The binder covers a mixed surface on a bacterial ParB/Sulfiredoxin domain-containing protein: a helix bearing tyrosine and leucine side chains, a loop rich in serine and leucine, and a polar patch of histidines and charged residues. The structures and binding outcomes described here all come from computer prediction, and none has been measured.

Target sequence: MAKPSTADIIWLTDVEEHDYAAAASYLALLWREDRVAEVVEHLQAAPLVQFRAKDIFRASQLSLLGISNSHVEKDRSKIRKGEGLSPLLLVRDEANGKVVIADGYHRLCALYGVDEDAWVHCKIV

Starting binder, a 65-residue minibinder: QDEEDRRQAARLARQILRRARREGSEEALARAIRATDPRSDNHDLFSDIYEVAYGREALAEVLSQ

In silico complex, binder last:
């Protein structure tokens, strides 16, 4: 099986609409409703940018999952098949010195496994 | 390989649950699972965490509602 490369990664030109609601659900575990609503509104308005997979992952301070996780494997398969990935939604948690992955954790794991230096399309607020 | 991934999944669950509000974390996570679009990465993430923390049978009950 040919190993996918950075050149094979296809990104959607915009965040899938249901991803904002999913990000809100994640952030609601962390923060009060009024802050969550404000952050999601800012994410909707933010421009698309790029960060390296390794930088996002390290800033998130989360453990990495490999392809034995079925959801990570699913995203690796999407990359291999040339299916477009929705950009990640990120939030700077400056008070705690980390980046919160509001949406796209498994996609990040899949991308990291392809190439830790891959440019990840995302929004960050 | 599989054992390492299991250890990482357990670590991830602890990391996220520690960041979440302490009281009602199981209920809050169950609500998040039911409210989140099944196509989303986060539905998968919440399900992964719930299974690690509370078991496969408990997750199946949440998904059936």
């Amino acid at each position: 099986m040919a190993k996918p490369s950075t050149a094979d990664i296809i990104w959607l030109t915009d965040v899938e609409e249901h991803d904002y609601a999913a990000a809100a659900s994640y952030l609601a575990l962390l923060w009060r409703e009024d802050r969550v609503a404000e952050v999601v509104e800012h994410l909707q308005a933010a421009p698309l940018v790029q960060f390296r997979a390794k930088d996002i992952f390290r800033a998130s301070q989360l453990s990495l999952l490999g392809i034995s996780n079925s959801h990570v494997e699913k995203d690796r398969s999407k990359i291999r098949k040339g299916e477009g990935l929705s950009p990640l939604l990120l939030v700077r948690d400056e008070a705690n010195g980390k980046v919160v992955i509001a949406d796209g954790y498994h996609r990040l794991c899949a991308l990291y496994g392809v190439d830790e230096d891959a440019w990840v399309h995302c929004k960050i607020v | 390989q599989d054992e390492e991934d299991r250890r990482q999944a357990a670590r991830l669950a602890r990391q996220i649950l520690r960041r979440a509000r302490r009281e009602g974390s199981e209920e809050a996570l169950a609500r998040a699972i039911r409210a989140t679009d099944p196509r989303s990465d986060n539905h998968d993430l919440f399900s992964d965490i719930y299974e690690v923390a509370y078991g496969r049978e408990a997750l199946a009950e949440v998904l059936s509602q």

Substitutions are always in the binder. Each mutant is made from, and compared with, the best design so far, called the parent.

True or false: L45Y is predicted to cost the binder some of its binding.

Prediction: True, a great deal is lost. L45, in the binder's third helix, packs against target Y26, Y105 and H106. With tyrosine there, the complex cannot be modelled with confidence. The larger, hydroxyl-bearing ring may not fit among these aromatic side chains.

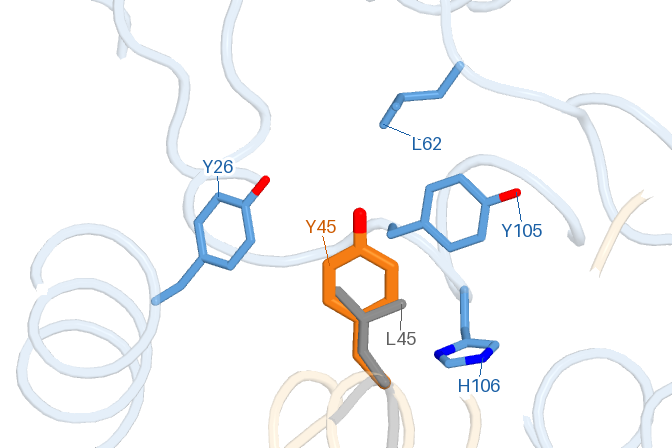
L45Y near target Y26, L62, Y105 and H106, with the old side chain gray, the new one orange and target residues blue. These views use one predicted model apiece and draw its polar contacts as dashes; the text counts only contacts that most of the models share.

How do Q8R, Q15E and L45I together affect binding?

Prediction: Negatively, and by a wide margin. In the binder's first helix, R8 loses glutamine's hydrogen bond to target S63, while E15 still bonds to S63 but leaves Q61 and L62. Binder I45 keeps target Y105 and H106 but loses Y26, perhaps because isoleucine branches closer to the backbone. The salt bridge from binder D44 to target K74 also goes. The loss cannot be assigned to any one substitution.

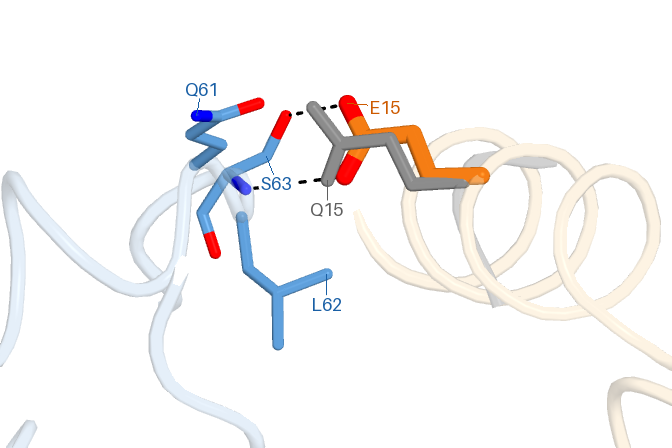
Q15E beside target Q61, L62 and S63.

What happens to binding in the I16Y mutant?

Prediction: It likely falls steeply. Isoleucine and tyrosine at this first-helix position both pack against target Y26, so the contacts do not explain the drop. The ring may simply be too bulky here.

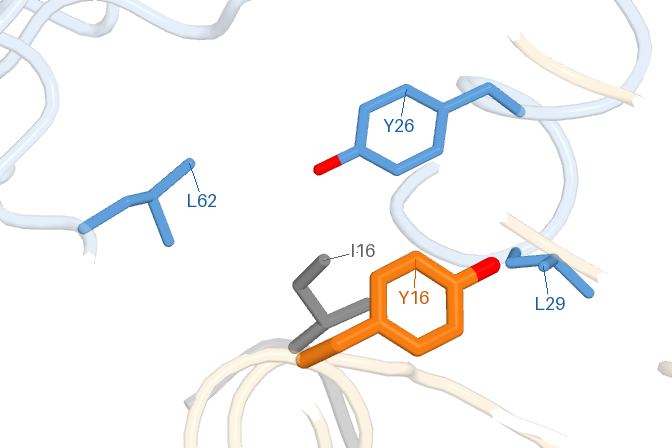
I16Y with target Y26, L29 and L62.

Gain, loss or no change from Q8E, I16V and S40G?

Prediction: A large loss, with no reliable placement of the binder. In the parent, Q8 hydrogen-bonds to target S63, I16 rests on target Y26, and loop residue S40 grazes target H18 and A22. The substitutions add a charge, shrink a hydrophobic side chain and may loosen the loop, and their effects cannot be separated.

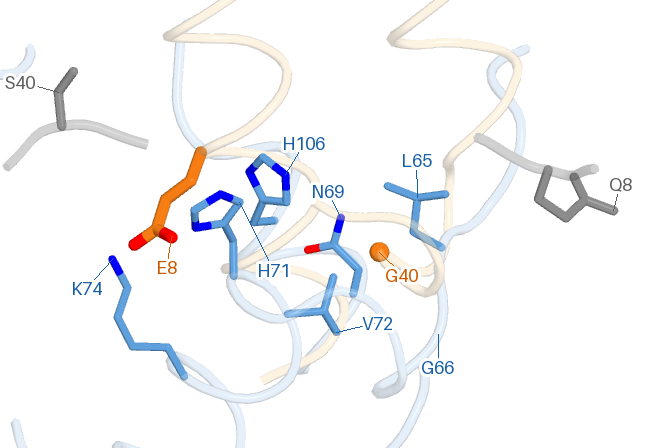
Q8E and S40G, laid onto the parent's pose, with target L65, G66, N69, H71, V72, K74 and H106.

Is R19K predicted to strengthen or weaken binding?

Prediction: Weaken it. R19, in the binder's first helix, hydrogen-bonds to the backbone of target S60 and Q61 and packs against L62 and K98, despite sharing K98's positive charge. Lysine merely brushes target L29 and L30. Charge alone seems a poor substitute for arginine's reach and its broad hydrogen-bonding tip.

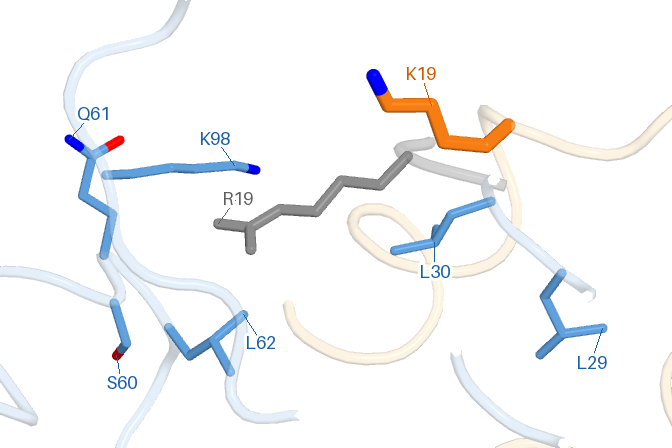
R19K among target L29, L30, S60, Q61, L62 and K98.

Would R19M, R39W and D44A leave the mutant binding any differently from the parent?

Prediction: Yes, more weakly. Methionine cannot make R19's hydrogen bonds to the target backbone. In the binder's third helix, A44 still packs against target H71 but gives up aspartate's hydrogen bond to it and the salt bridge to K74. Loop position 39 only skims the target with either residue. The missing polar contacts are a plausible cause, though no substitution is isolated.

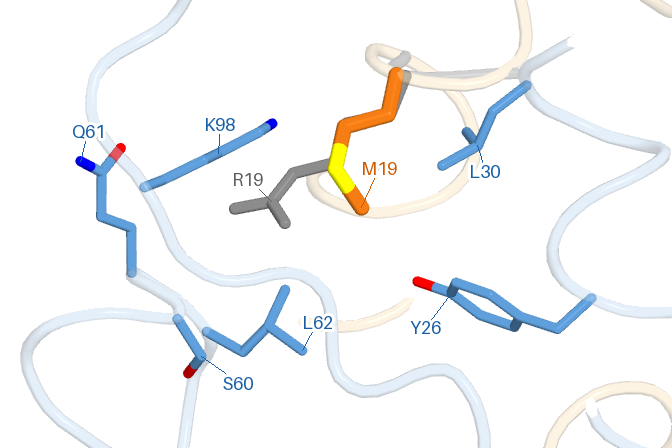
R19M with target Y26, L30, S60, Q61, L62 and K98.

True or false: Q15E alone is predicted to cost the binder some of its binding.

Prediction: False; it gains binding and becomes the parent. Glutamate gives up glutamine's contacts with target Q61 and L62, but keeps hydrogen bonds to the backbone and side chain of S63 and now packs against it. A carboxylate is a good acceptor for serine's hydroxyl and backbone NH, which may explain the gain. The earlier loss with Q8R and L45I therefore probably arises from those substitutions or from the combination.

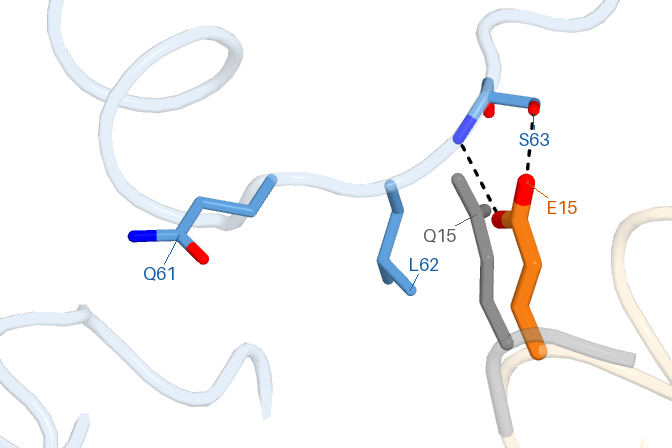
Q15E next to target Q61, L62 and S63.

What is the effect of D44N on binding?

Prediction: Neutral, so the parent stays. Asparagine keeps the hydrogen bond and packing with target H71 but, being uncharged, loses the salt bridge to K74. New contacts elsewhere, including binder D41 and L45 against target Y105, may compensate.

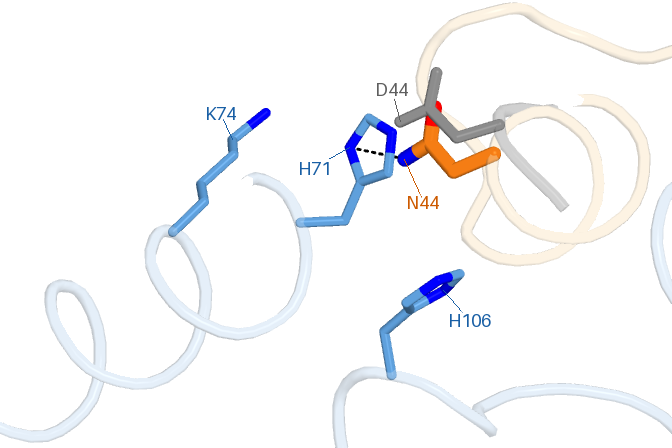
D44N with target H71, K74 and H106.

What happens to binding with A28E?

Prediction: It likely goes down. A28, in the binder's second helix, lies at the edge of target L29, and glutamate finds no lasting partner. The neighboring binder L29 also stops packing against target L29. A charge may be unwelcome beside this hydrophobic patch, although other contacts are gained and the cause is uncertain.

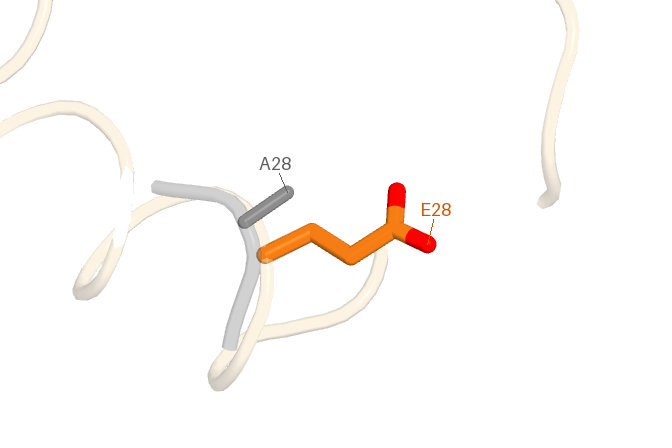
A28E, with the parent laid onto the mutant's pose and no target residue near enough to draw.

Gain, loss or no change from R19Q?

Prediction: Loss. Glutamine removes the like-charge pairing with target K98 and hydrogen-bonds to it, but gives up arginine's bonds to the S60 and Q61 backbone and its packing on L62. In this parent, the exchange appears unfavorable.

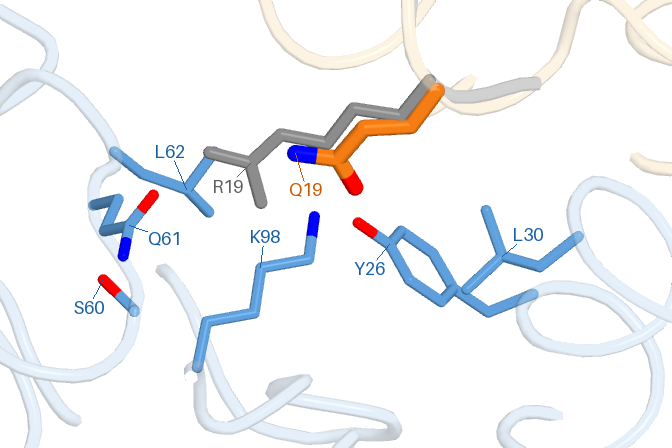
R19Q with target Y26, L30, S60, Q61, L62 and K98.

Are D5S, R19I and A20L together predicted to strengthen or weaken binding?

Prediction: Weaken it greatly. Binder position 5, early in the first helix, loses its contact with target S68. I19 trades arginine's polar contacts for packing against target L30, and L20, in the following loop, meets target L29 just as alanine does. The added hydrophobic bulk seems not to repay what is lost, though each substitution's share is unknown.

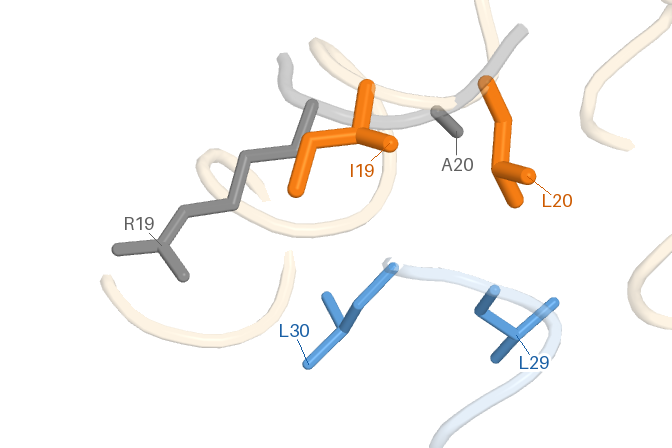
R19I and A20L near target L29 and L30, with the parent laid onto the mutant's pose.

Would E15D, R19K and F46Q change how the binder holds the target?

Prediction: Yes, it binds far more weakly, and no dependable complex emerges. Aspartate shortens the side chain that reaches target S63, and R19K is already unfavorable alone in the starting design. F46Q puts a polar amide in place of the third-helix ring that lies against target S25 and Y26. Any of these could contribute.

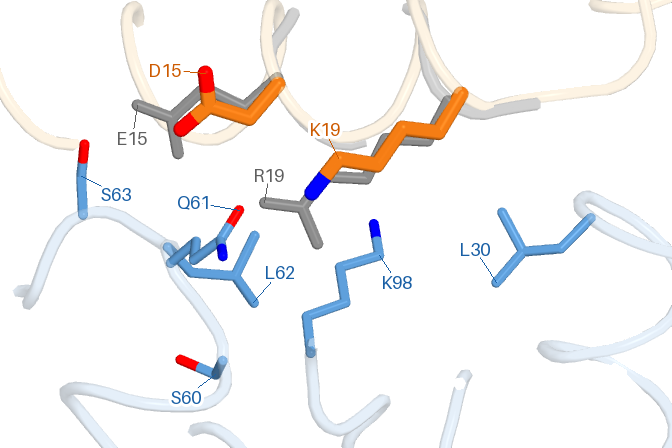
R19K and E15D with target L30, S60, Q61, L62, S63 and K98.

True or false: D5S, R19Q and A58V together are predicted to cost the binder some of its binding.

Prediction: False; binding improves, and this mutant becomes the parent. S5 only grazes target S68 and N69, Q19 packs against target K98, and position 58, in the binder's fourth helix, makes no consistent contact before or after. Elsewhere, binder Q8 gains a hydrogen bond to the backbone of target G66, R11 packs against target S63, and D41 bonds through its backbone to target H106. A subtle reseating of the binder may be responsible. Since R19Q alone is unfavorable, the gain seems to need one or both of its companions.

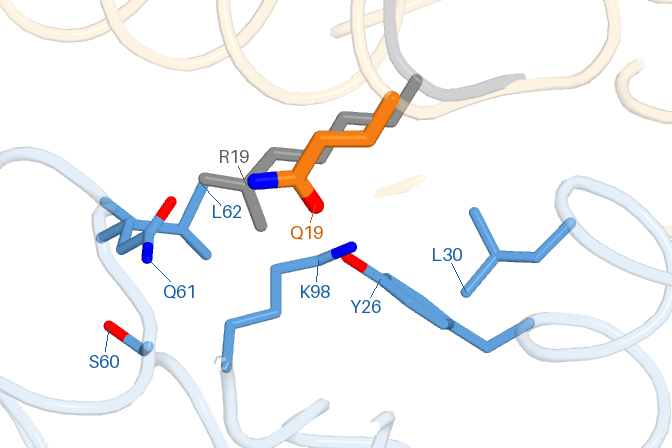
R19Q among target Y26, L30, S60, Q61, L62 and K98.

What is the effect of D44N on binding in this parent?

Prediction: Negative. Asparagine again holds target H71 and loses the salt bridge to K74. This time no new contacts appear, and binder D48 also loses its hydrogen bond to H71, which may be why a previously tolerated substitution now carries a cost.

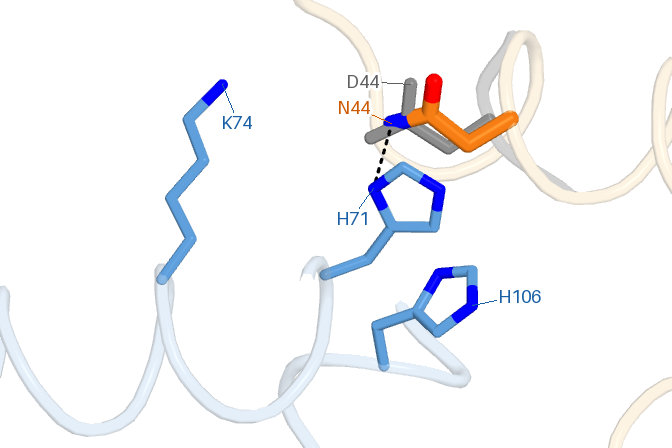
D44N beside target H71, K74 and H106.

What happens to binding in the mutant with Q1G, Q19I and S40F?

Prediction: It likely drops sharply, leaving the binder's position uncertain. In the parent, terminal Q1 makes no regular contact, Q19 lies against target K98, and S40 skims target A22 and D103. Isoleucine may suit position 19 poorly, or phenylalanine may crowd the loop, but neither is tested alone.

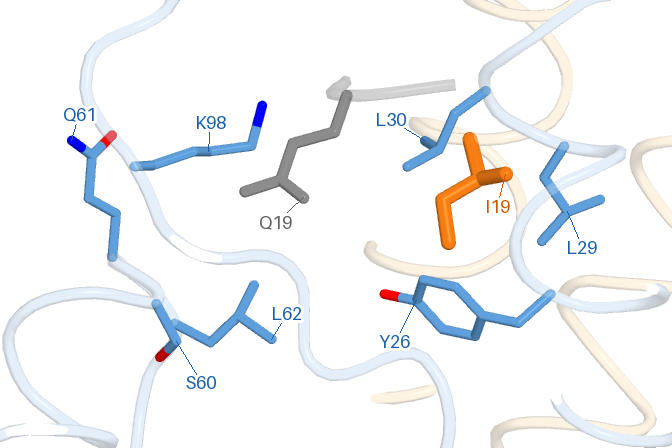
Q19I, laid onto the parent's pose, with target Y26, L29, L30, S60, Q61, L62 and K98.

Gain, loss or no change from Q8M?

Prediction: Loss. Methionine lacks the amide that bonds to the backbone of target G66, and it only brushes S63, L64 and L65. Binder R11, D41 and L45 each lose contact with a target residue too. Q8's hydrogen bond may help seat the first helix.

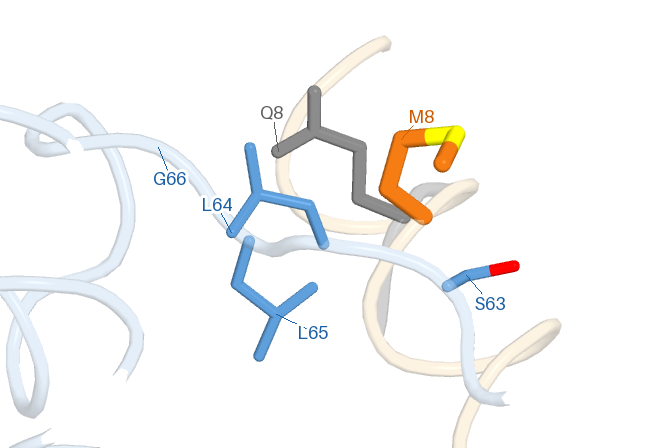
Q8M along target S63, L64, L65 and G66.

The best design overall carries D5S, Q15E, R19Q and A58V. It is predicted to bind far better than the starting binder, with a confidently modelled interface.

Final sequence: QDEESRRQAARLAREILRQARREGSEEALARAIRATDPRSDNHDLFSDIYEVAYGREVLAEVLSQ

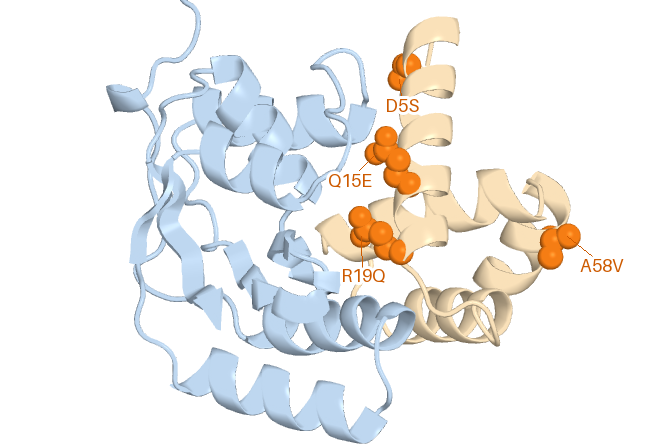
The final complex, with the target pale blue, the binder pale orange and side chains that differ from the start as orange spheres.

The predictions favor a hydrophobic center in which binder L12, I16, L45 and F46 cover target Y26, L62, L65 and Y105. Positions 16 and 45 do best with their original aliphatic side chains, and tyrosine is to be avoided at both. Along the target's loop, the predictions favor hydrogen bonding, with glutamate at binder position 15 for S63 and glutamine at 8 for the G66 backbone.

On the polar patch, the modelled interface pairs binder D41 with target R107 and binder D44 with target H71 and K74, making aspartate the safer choice at 44. Binder position 19 depends on context: arginine beats lysine or glutamine in single substitutions, glutamine succeeds alongside D5S and A58V, and hydrophobic residues appear only in weaker combinations. The predictions also favor keeping binder A28 over glutamate at the edge of target L29.